The starting design is an antibody Fv modelled against a BolA protein from Rhodobacterales. All that is said here about structure and binding comes from computational prediction, not measurement.

Target: MRLDAQIRDRLQAAFRPQRLEVINESAQHAGHAGDDGSGESHWRVRISDESFEGQSRIARHRAIHAAIGRDLMDRIHALAIEIG

Starting design: VH: QVQLQQSDAELVKPGASVKISCKASGYDFDNSKMHWAKQKPEQGLEWIGYIWPIDGYSKYNEKFKGKATLTADKSSSTAYMQLNSLTSEDSAVYFCKRFDVAHWGQGTTLTVSS VL: DIQMTQSPASLSVSVGETVTITCRASENIGKTLAWYQQKQGKSPQLLVYAASKLEDGVPSRFSGSGSGTQYSLKINSLQSEDFGSYYCQHSLRGPLTFGGGTRLEIK

In silico complex, binder last:
């Protein structure tokens, strides 16, 4: 299963969000020094979920990282998170 | 452009601690891993660990657990590595680097001498 | 952890010769491999990324190849400025281990 599908499935299971986009931005780094050759190094998540209300930015990020899991987070280099 | 500016060389005594800084600019510091490496002339490069600056989560090479502590200050876009209980084996050049393969700090030379 | 075995550890060669340095990974790293050149007293400088892609500004006499667990850096028609140390590093997942290095000396 590709990393985008795994990230999407884990976020969907953990939050059942109103909005979820999992975007592979690794291609924007192809042919540049940021390209590690994996094609799965740079990600953007756009997510809205009512469980984030009242949480700090750090708490929201920790919850999202925990849902993705350390095994997958260990494989990626950058993760931009947009909440709302 | 991405820049990683490390703190100046340190000369310290055995048993002391030191904190090396790496100020980052030109990218989204909070949301990207910052890595650290050690280099002794005869031993080549060793990976120490990384930190996610946004939440402070760190992963370490087992060899460096207890020796190194990685932190980050998001407001100043600065990563830190503290080295404890220094011995002559800790004398080395230490680099910060982004995940990406091209961007390294200039290195910080640590000399531990009695 | 993924182990990177680099060989040879040192090489003494003449200008104009062709050099091949190898790295073996303990598991498939999917071409997430970089080669660095390091001059004494300097930070490592990127030569090759993604196993085979040449960094901008690097002379075409450098080339990288490989896949899976076996990777090579080749330097054709070696020039006097090419001496120094060379390292591979994988970037599949942490820890991002380095090869042991190759010291390239002019004979």
């Amino acid at each position: 299963m590709r990393l985008d599908a795994q990230i999407r499935d884990r976020l969907q299971a953990a939050f059942r969000p109103q909005r979820l986009e999992v975007i592979n931005e690794s291609a924007q780094h192809a042919g540049h020094a940021g390209d590690d050759g994996s094609g799965e190094s740079h990600w953007r998540v756009r997510i809205s979920d009512e469980s984030f209300e009242g949480q700090s930015r750090i708490a929201r990020h920790r919850a999202i990282h925990a849902a993705i899991g350390r095994d997958l987070m260990d494989r990626i280099h950058a993760l931009a998170i947009e909440i709302g | 452009q991405v820049q990683l500016q490390q703190s100046d060389a340190e000369l310290v005594k055995p048993g002391a601690s030191v904190k090396i800084s790496c100020k980052a600019s030109g990218y989204d510091f909070d949301n990207s891993k910052m890595h650290w490496a050690k280099q002794k002339p005869e031993q080549g490069l060793e990976w120490i660990g990384y930190i996610w600056p946004i939440d402070g989560y760190s992963k370490y090479n087992e060899k460096f657990k207890g020796k190194a502590t990685l932190t980050a200050d998001k407001s100043s876009s600065t990563a830190y590595m503290q080295l404890n209980s220094l011995t002559s084996e800790d004398s080395a050049v230490y680099f910060c680097k982004r995940f990406d393969v091209a961007h390294w700090g200039q290195g910080t030379t640590l000399t531990v001498s009695s | 952890d993924i182990q990177m075995t680099q060989s040879p550890a040192s090489l003494s060669v003449s200008v104009g010769e062709t050099v091949t340095i190898t790295c073996r990974a303990s598991e498939n790293i999917g071409k997430t491999l970089a080669w660095y050149q390091q001059k004494q007293g300097k930070s490592p400088q990127l030569l090759v990324y993604a196993a085979s892609k040449l960094e901008d500004g690097v002379p075409s006499r450098f080339s990288g190849s490989g896949s899976g667990t076996q990777y090579s850096l080749k330097i054709n028609s070696l020039q006097s400025e090419d001496f120094g140390s060379y390292y591979c590093q994988h970037s599949l997942r942490g820890p991002l281990t380095f090869g042991g290095g190759t010291r390239l000396e002019i004979k």

Numbering is sequential along each chain. Antibody residues are labelled heavy or light, and all others belong to the target.

The heavy chain lies across a helix and a strand. Heavy Trp52 sits between them, against His65, Met73 and residues 76 to 79. Heavy Lys33 hydrogen-bonds to the backbone of Met73, Asp74, Ile76 and His77, while heavy Asn31 pairs its backbone with that of Leu79. Heavy Tyr50 and heavy Lys59 meet Asp74. CDR-H3 and the light chain hold the loop from Gly31 to Ser38, where light Lys53 forms a salt bridge with Asp35. This design is the first parent sequence.

The first variant, heavy Asp30→Glu, is predicted to bind about as well as its parent. Both acids form a salt bridge with Arg57, so the extra methylene seems to matter little. The parent sequence stays.

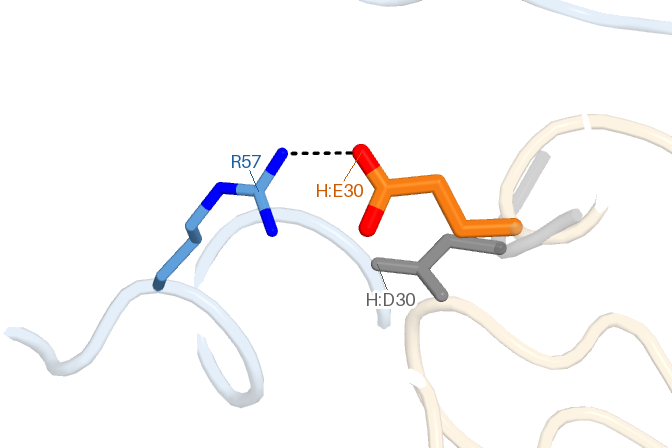
Heavy Asp30→Glu beside Arg57, with the old side chain gray, the new one orange and target residues blue. Throughout, dashed lines are the polar contacts of just the one model drawn; the text goes by what most predictions agree on, which may be fewer bonds.

Combining heavy Ser32→Phe, heavy Asp100→Glu, heavy Val101→Pro and light Leu92→Phe gives a variant that comes out behind in the prediction. The heavy-chain phenylalanine packs against His42 and Ala78. The glutamate gains hydrogen bonds but brings its negative charge close to Asp36, and the proline, which has no amide hydrogen, loses the backbone bond to Ala33. Either could contribute, and the set is dropped.

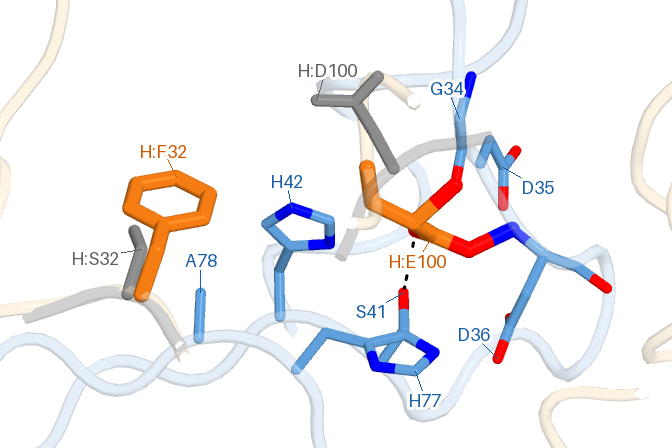
Heavy Asp100→Glu and heavy Ser32→Phe near Asp36, Ser41, His42 and Ala78.

Heavy Asp55→Ala, in CDR-H2, leaves computed binding essentially unchanged. The backbone hydrogen bond to Arg62 survives, although the packing against it goes, as does the salt bridge from heavy Asp30 to Arg57. The carboxylate at heavy position 55 appears dispensable, but alanine is not adopted.

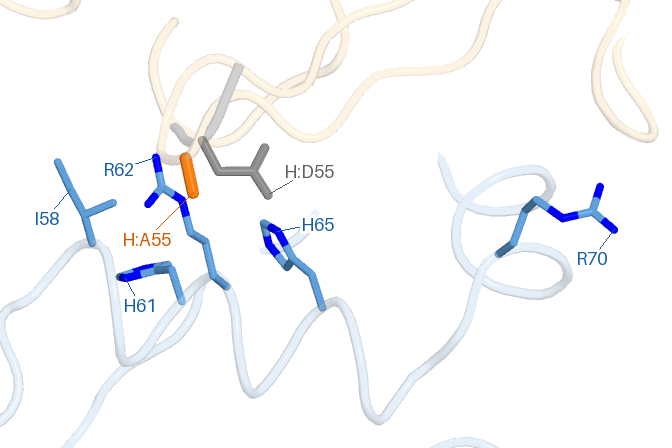
Heavy Asp55→Ala near His61, Arg62 and His65.

With heavy Tyr50→Gly, heavy Tyr57→Phe, heavy Phe99→Ile and light Leu33→Phe, computed binding goes down. The variant has no reliable placement on the target, so its contacts cannot be read. In the parent, heavy Tyr50 hydrogen-bonds to Asp74 and heavy Phe99 rests on Asp36, His42 and His77. Removing those rings may be costly, but neither loss is tested alone.

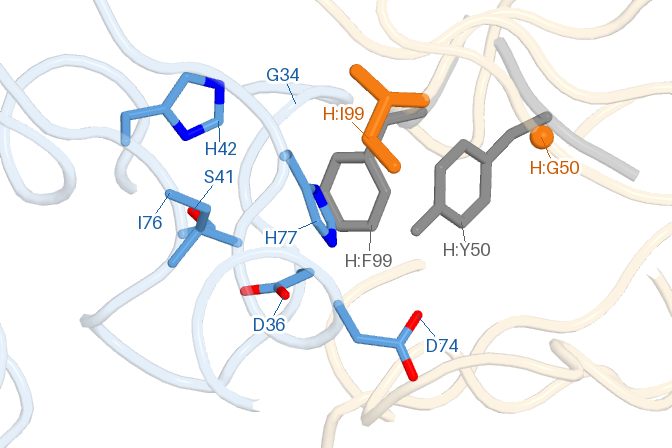
Heavy Phe99→Ile and heavy Tyr50→Gly with Asp36, His42, Asp74 and His77.

The variant carrying heavy Trp52→Thr, heavy Ile54→Trp, light Lys53→Arg and light Arg93→Asn is predicted to bind much worse. Its position on the target is also uncertain. Threonine is far too small to span helix and strand as heavy Trp52 does, which makes it a plausible culprit, though the other mutations may share responsibility.

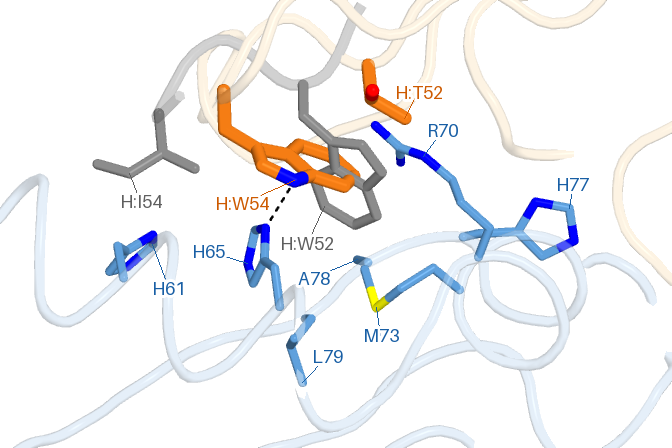
Heavy Trp52→Thr and heavy Ile54→Trp with His61, His65, Met73 and Leu79.

Heavy Asp55→Ser comes out ahead in the prediction. Serine keeps the backbone bond and packing at Arg62, and it also packs against and hydrogen-bonds to His65. Nearby, heavy Ile54 now reaches Arg57. Since alanine also removes the charge yet brings no benefit, the gain probably comes from the small hydroxyl-bearing side chain. This variant becomes the parent sequence.

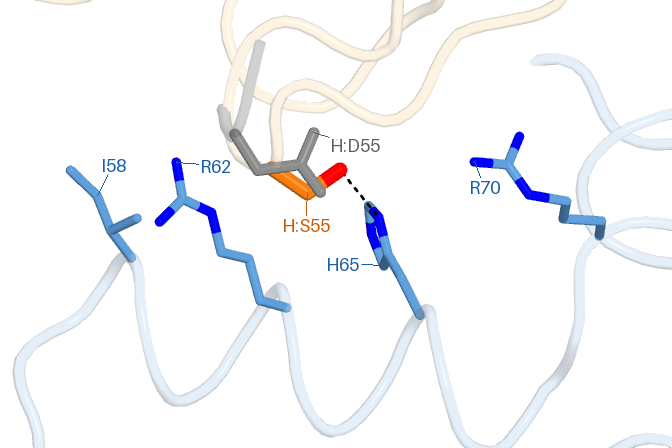
Heavy Asp55→Ser beside Arg62 and His65.

Next come heavy Asn31→Tyr, heavy Trp52→Phe, heavy Tyr57→Ile and heavy Asp100→Glu, and computed binding goes down sharply. The new tyrosine adds a hydrogen bond to Arg57, but phenylalanine loses the tryptophan's hold on His77, Ala78 and Leu79. Isoleucine trades Arg70 for His65, and the glutamate still lies against Gly34. The smaller ring's retreat from the strand is a likely cost, although it is not isolated. The parent sequence stands.

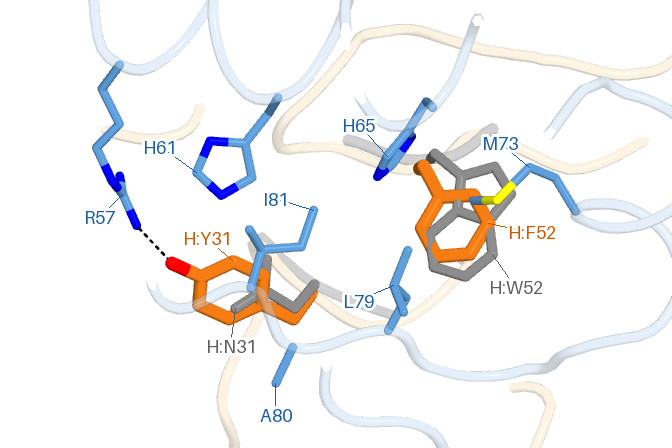
Heavy Asn31→Tyr and heavy Trp52→Phe with Arg57, His65, Met73 and Leu79.

Together, heavy Ile54→Trp, heavy Phe99→Ser, light Ala50→Tyr and light Glu55→Ile are predicted to bind worse than the parent. The tryptophan adds a hydrogen bond to His61, and the light-chain substitutions pack against Gly37 and Ala33. However, the serine no longer reaches His42, the salt bridge from heavy Asp30 to Arg57 breaks, and light Thr32 leaves Ser38. The new contacts apparently do not compensate, and the set is discarded.

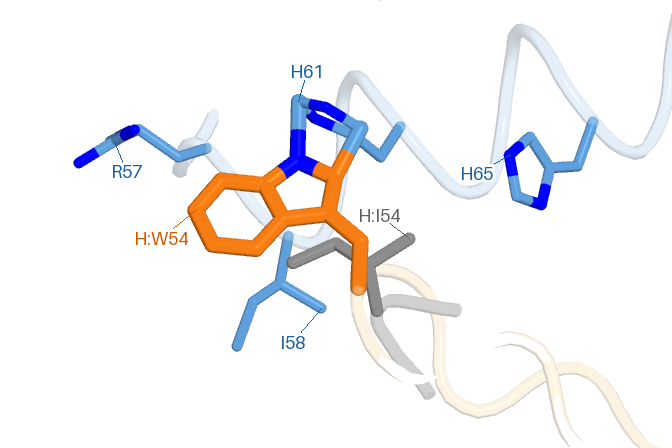
Heavy Ile54→Trp near Arg57, Ile58 and His61.

When heavy Ser32→His, heavy Tyr57→Met, light Thr32→Val and light Gly94→Ser are made together, computed binding goes up. Histidine packs against Ala78, which the old serine only grazed. The flexible methionine keeps the tyrosine's contact with Arg70 and extends to His65 and Met73. Valine stays on Asp36 and Ser38, while the light-chain serine supplements a backbone bond to Asp74 with another hydrogen bond. Heavy Ile54 also gains Ile58, though heavy Lys59 stops packing on Asp74. A closer fit may explain the gain, but no single mutation can be credited. All four pass into the new parent sequence.

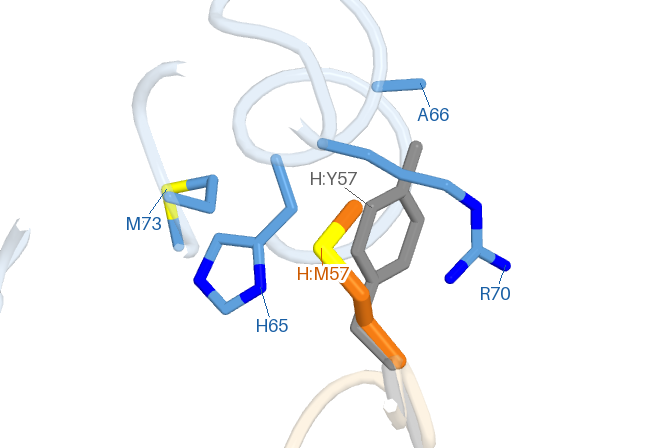
Heavy Tyr57→Met among His65, Ala66, Arg70 and Met73.

Heavy Asp100→Val, in CDR-H3, comes out level in the prediction. In the current parent, the aspartate touches Gly34 and hydrogen-bonds to His42, whereas valine makes no lasting contact with the target. Those interactions therefore seem to contribute little. The aspartate is retained.

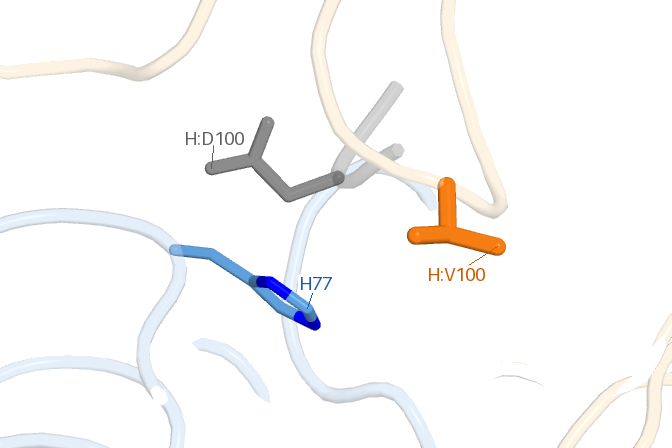
Heavy Asp100→Val near His77, with the old binder laid onto the new pose.

A variant with heavy Asp30→Gln, heavy Lys33→Thr, heavy Ser55→Asn and light Lys53→Ile falls far behind in the prediction. No dependable binding arrangement emerges. The mutations remove the charges that pair with Arg57 and Asp35, along with the serine facing His65. Threonine also lacks the lysine's reach to the backbone around Asp74. Any of these losses could matter.

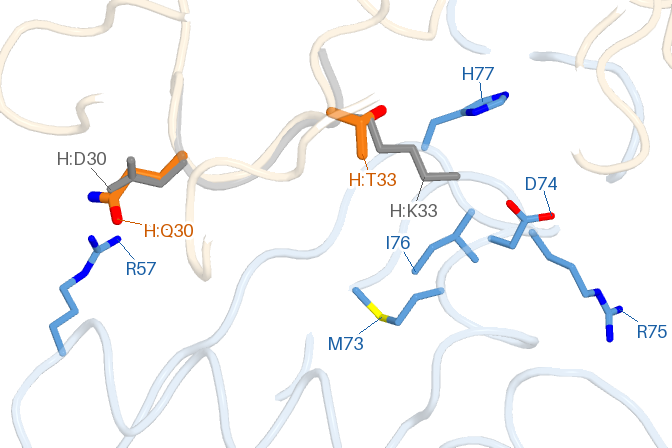
Heavy Lys33→Thr and heavy Asp30→Gln with Arg57, Met73, Asp74 and Ile76, the variant laid onto the earlier design's pose.

Heavy Ser58→Glu makes no appreciable difference to computed binding. This CDR-H2 residue hydrogen-bonds to Arg70 through its backbone, which either amino acid can do. The added negative charge forms no salt bridge with the arginine, and the parent is unchanged.

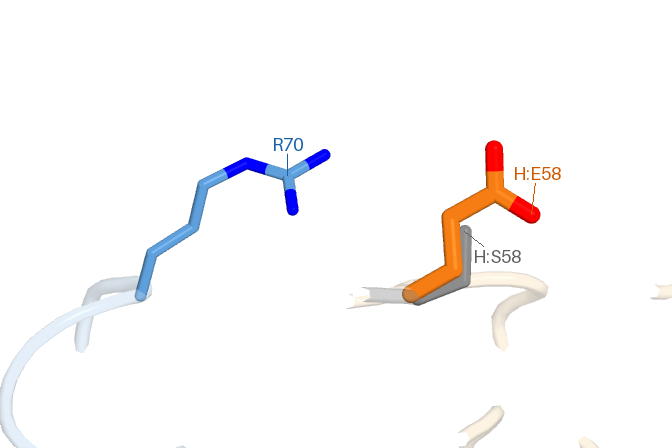
Heavy Ser58→Glu beside Arg70.

With heavy Ile54→Val, the design is predicted to bind much as before. The shorter side chain gives up Arg57 but still packs against Ile58 and His61, suggesting that a modest hydrophobic group is enough on this part of the helix. Isoleucine stays in the parent.

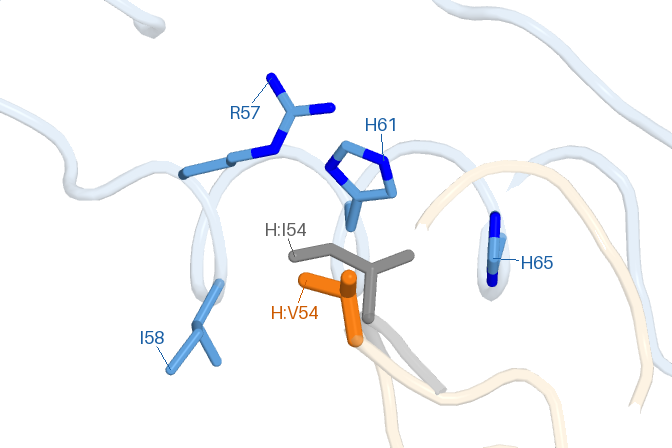
Heavy Ile54→Val with Arg57, Ile58 and His61.

The combination of heavy Tyr50→Lys, heavy Ile54→Leu, heavy Ser58→Val and light Tyr49→Phe is predicted to bind far worse. Lysine forms a salt bridge with Asp74, and leucine and valine preserve the earlier contacts. Phenylalanine still packs on the loop but, lacking a hydroxyl, loses the hydrogen bonds to the backbone of Gly31 and His32. That loss may count, as may confining a charge where a ring used to be, but the contacts do not readily explain so large a drop. None is kept.

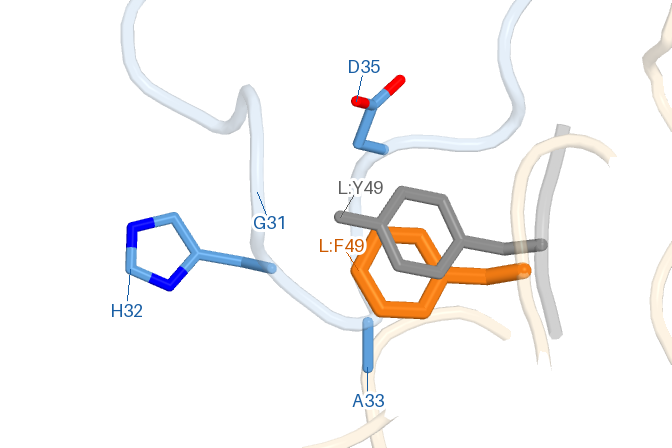
Light Tyr49→Phe against Gly31, His32, Ala33 and Asp35.

Heavy Ile54→Glu comes out behind in the prediction. Glutamate gains a salt bridge with Arg57 and a hydrogen bond to His61, but it loses the packing against Ile58 that both isoleucine and valine provide. Charged groups pay a price for leaving water, and here the new polar bonds probably fail to cover that price and the lost hydrophobic contact. The parent keeps isoleucine.

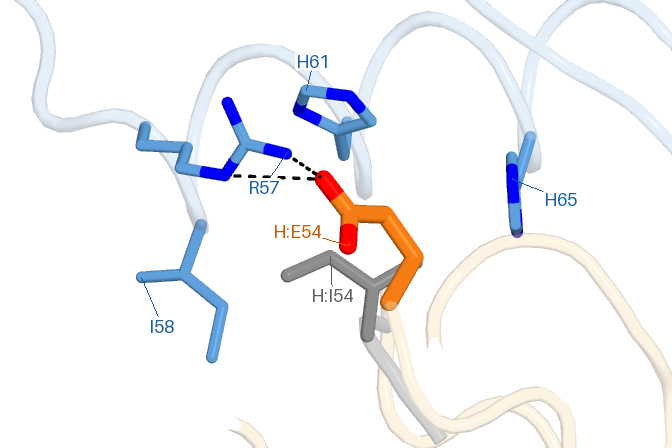
Heavy Ile54→Glu with Arg57, Ile58 and His61.

For heavy Tyr50→Ile, heavy Ser55→Arg, heavy Phe99→Leu and heavy Ala102→Asn, computed binding goes down steeply. The modelled placement is too uncertain to interpret. The variant removes the rings that meet Asp74 and His77, and replaces the serine beside Arg62 with a long, positive side chain. Crowding or repulsion there is conceivable, but cannot be separated from the other changes. The set is rejected.

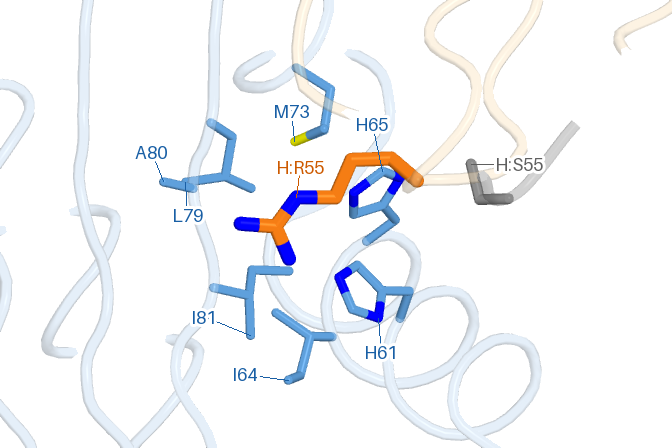
Heavy Ser55→Arg with His61, His65 and Met73, the variant laid onto the earlier design's pose.

Light Asp56→Asn leaves computed binding about where it was. The aspartate, in CDR-L2, only brushes Gly31 and His32, and asparagine only brushes Gly31. Charge seems unimportant at this edge of the interface, and the parent sequence stays.

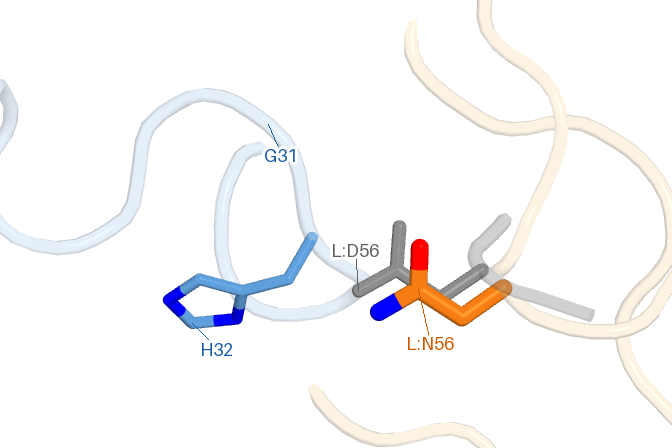
Light Asp56→Asn near Gly31 and His32.

The best design overall carries heavy Ser32→His, heavy Asp55→Ser, heavy Tyr57→Met, light Thr32→Val and light Gly94→Ser. It is predicted to bind far better than the starting design, with moderate confidence in the modelled interface.

Final design: VH: QVQLQQSDAELVKPGASVKISCKASGYDFDNHKMHWAKQKPEQGLEWIGYIWPISGMSKYNEKFKGKATLTADKSSSTAYMQLNSLTSEDSAVYFCKRFDVAHWGQGTTLTVSS VL: DIQMTQSPASLSVSVGETVTITCRASENIGKVLAWYQQKQGKSPQLLVYAASKLEDGVPSRFSGSGSGTQYSLKINSLQSEDFGSYYCQHSLRSPLTFGGGTRLEIK

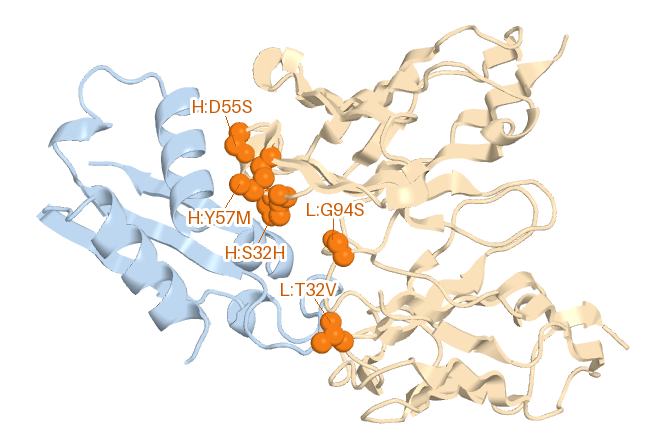
The whole final complex, with the target pale blue, the binder pale orange and side chains that differ from the start as orange spheres.

Against this target, the predictions favor a core in which heavy Trp52 spans helix and strand, heavy Lys33 bonds to the backbone around Asp74, and heavy Tyr50 meets Asp74 itself. Heavy Phe99 covers His77, while light Tyr49 and light Lys53 hold the loop through backbone hydrogen bonds and a salt bridge to Asp35. Every variant altering one of these comes out behind in the prediction, though always with other mutations present.

The clearest preferences lie along the helix: a small hydroxyl at heavy position 55 for His65, and a compact hydrophobic side chain at heavy position 54 for Ile58 and His61. Methionine at heavy 57, histidine at heavy 32, valine at light 32 and serine at light 94 are favored as a group. Heavy positions 30, 58 and 100 and light position 56 tolerate the single substitutions tried. The predictions argue against an acid at heavy 54 and, more tentatively, against shrinking the core aromatics or giving up close packing for an extra salt bridge.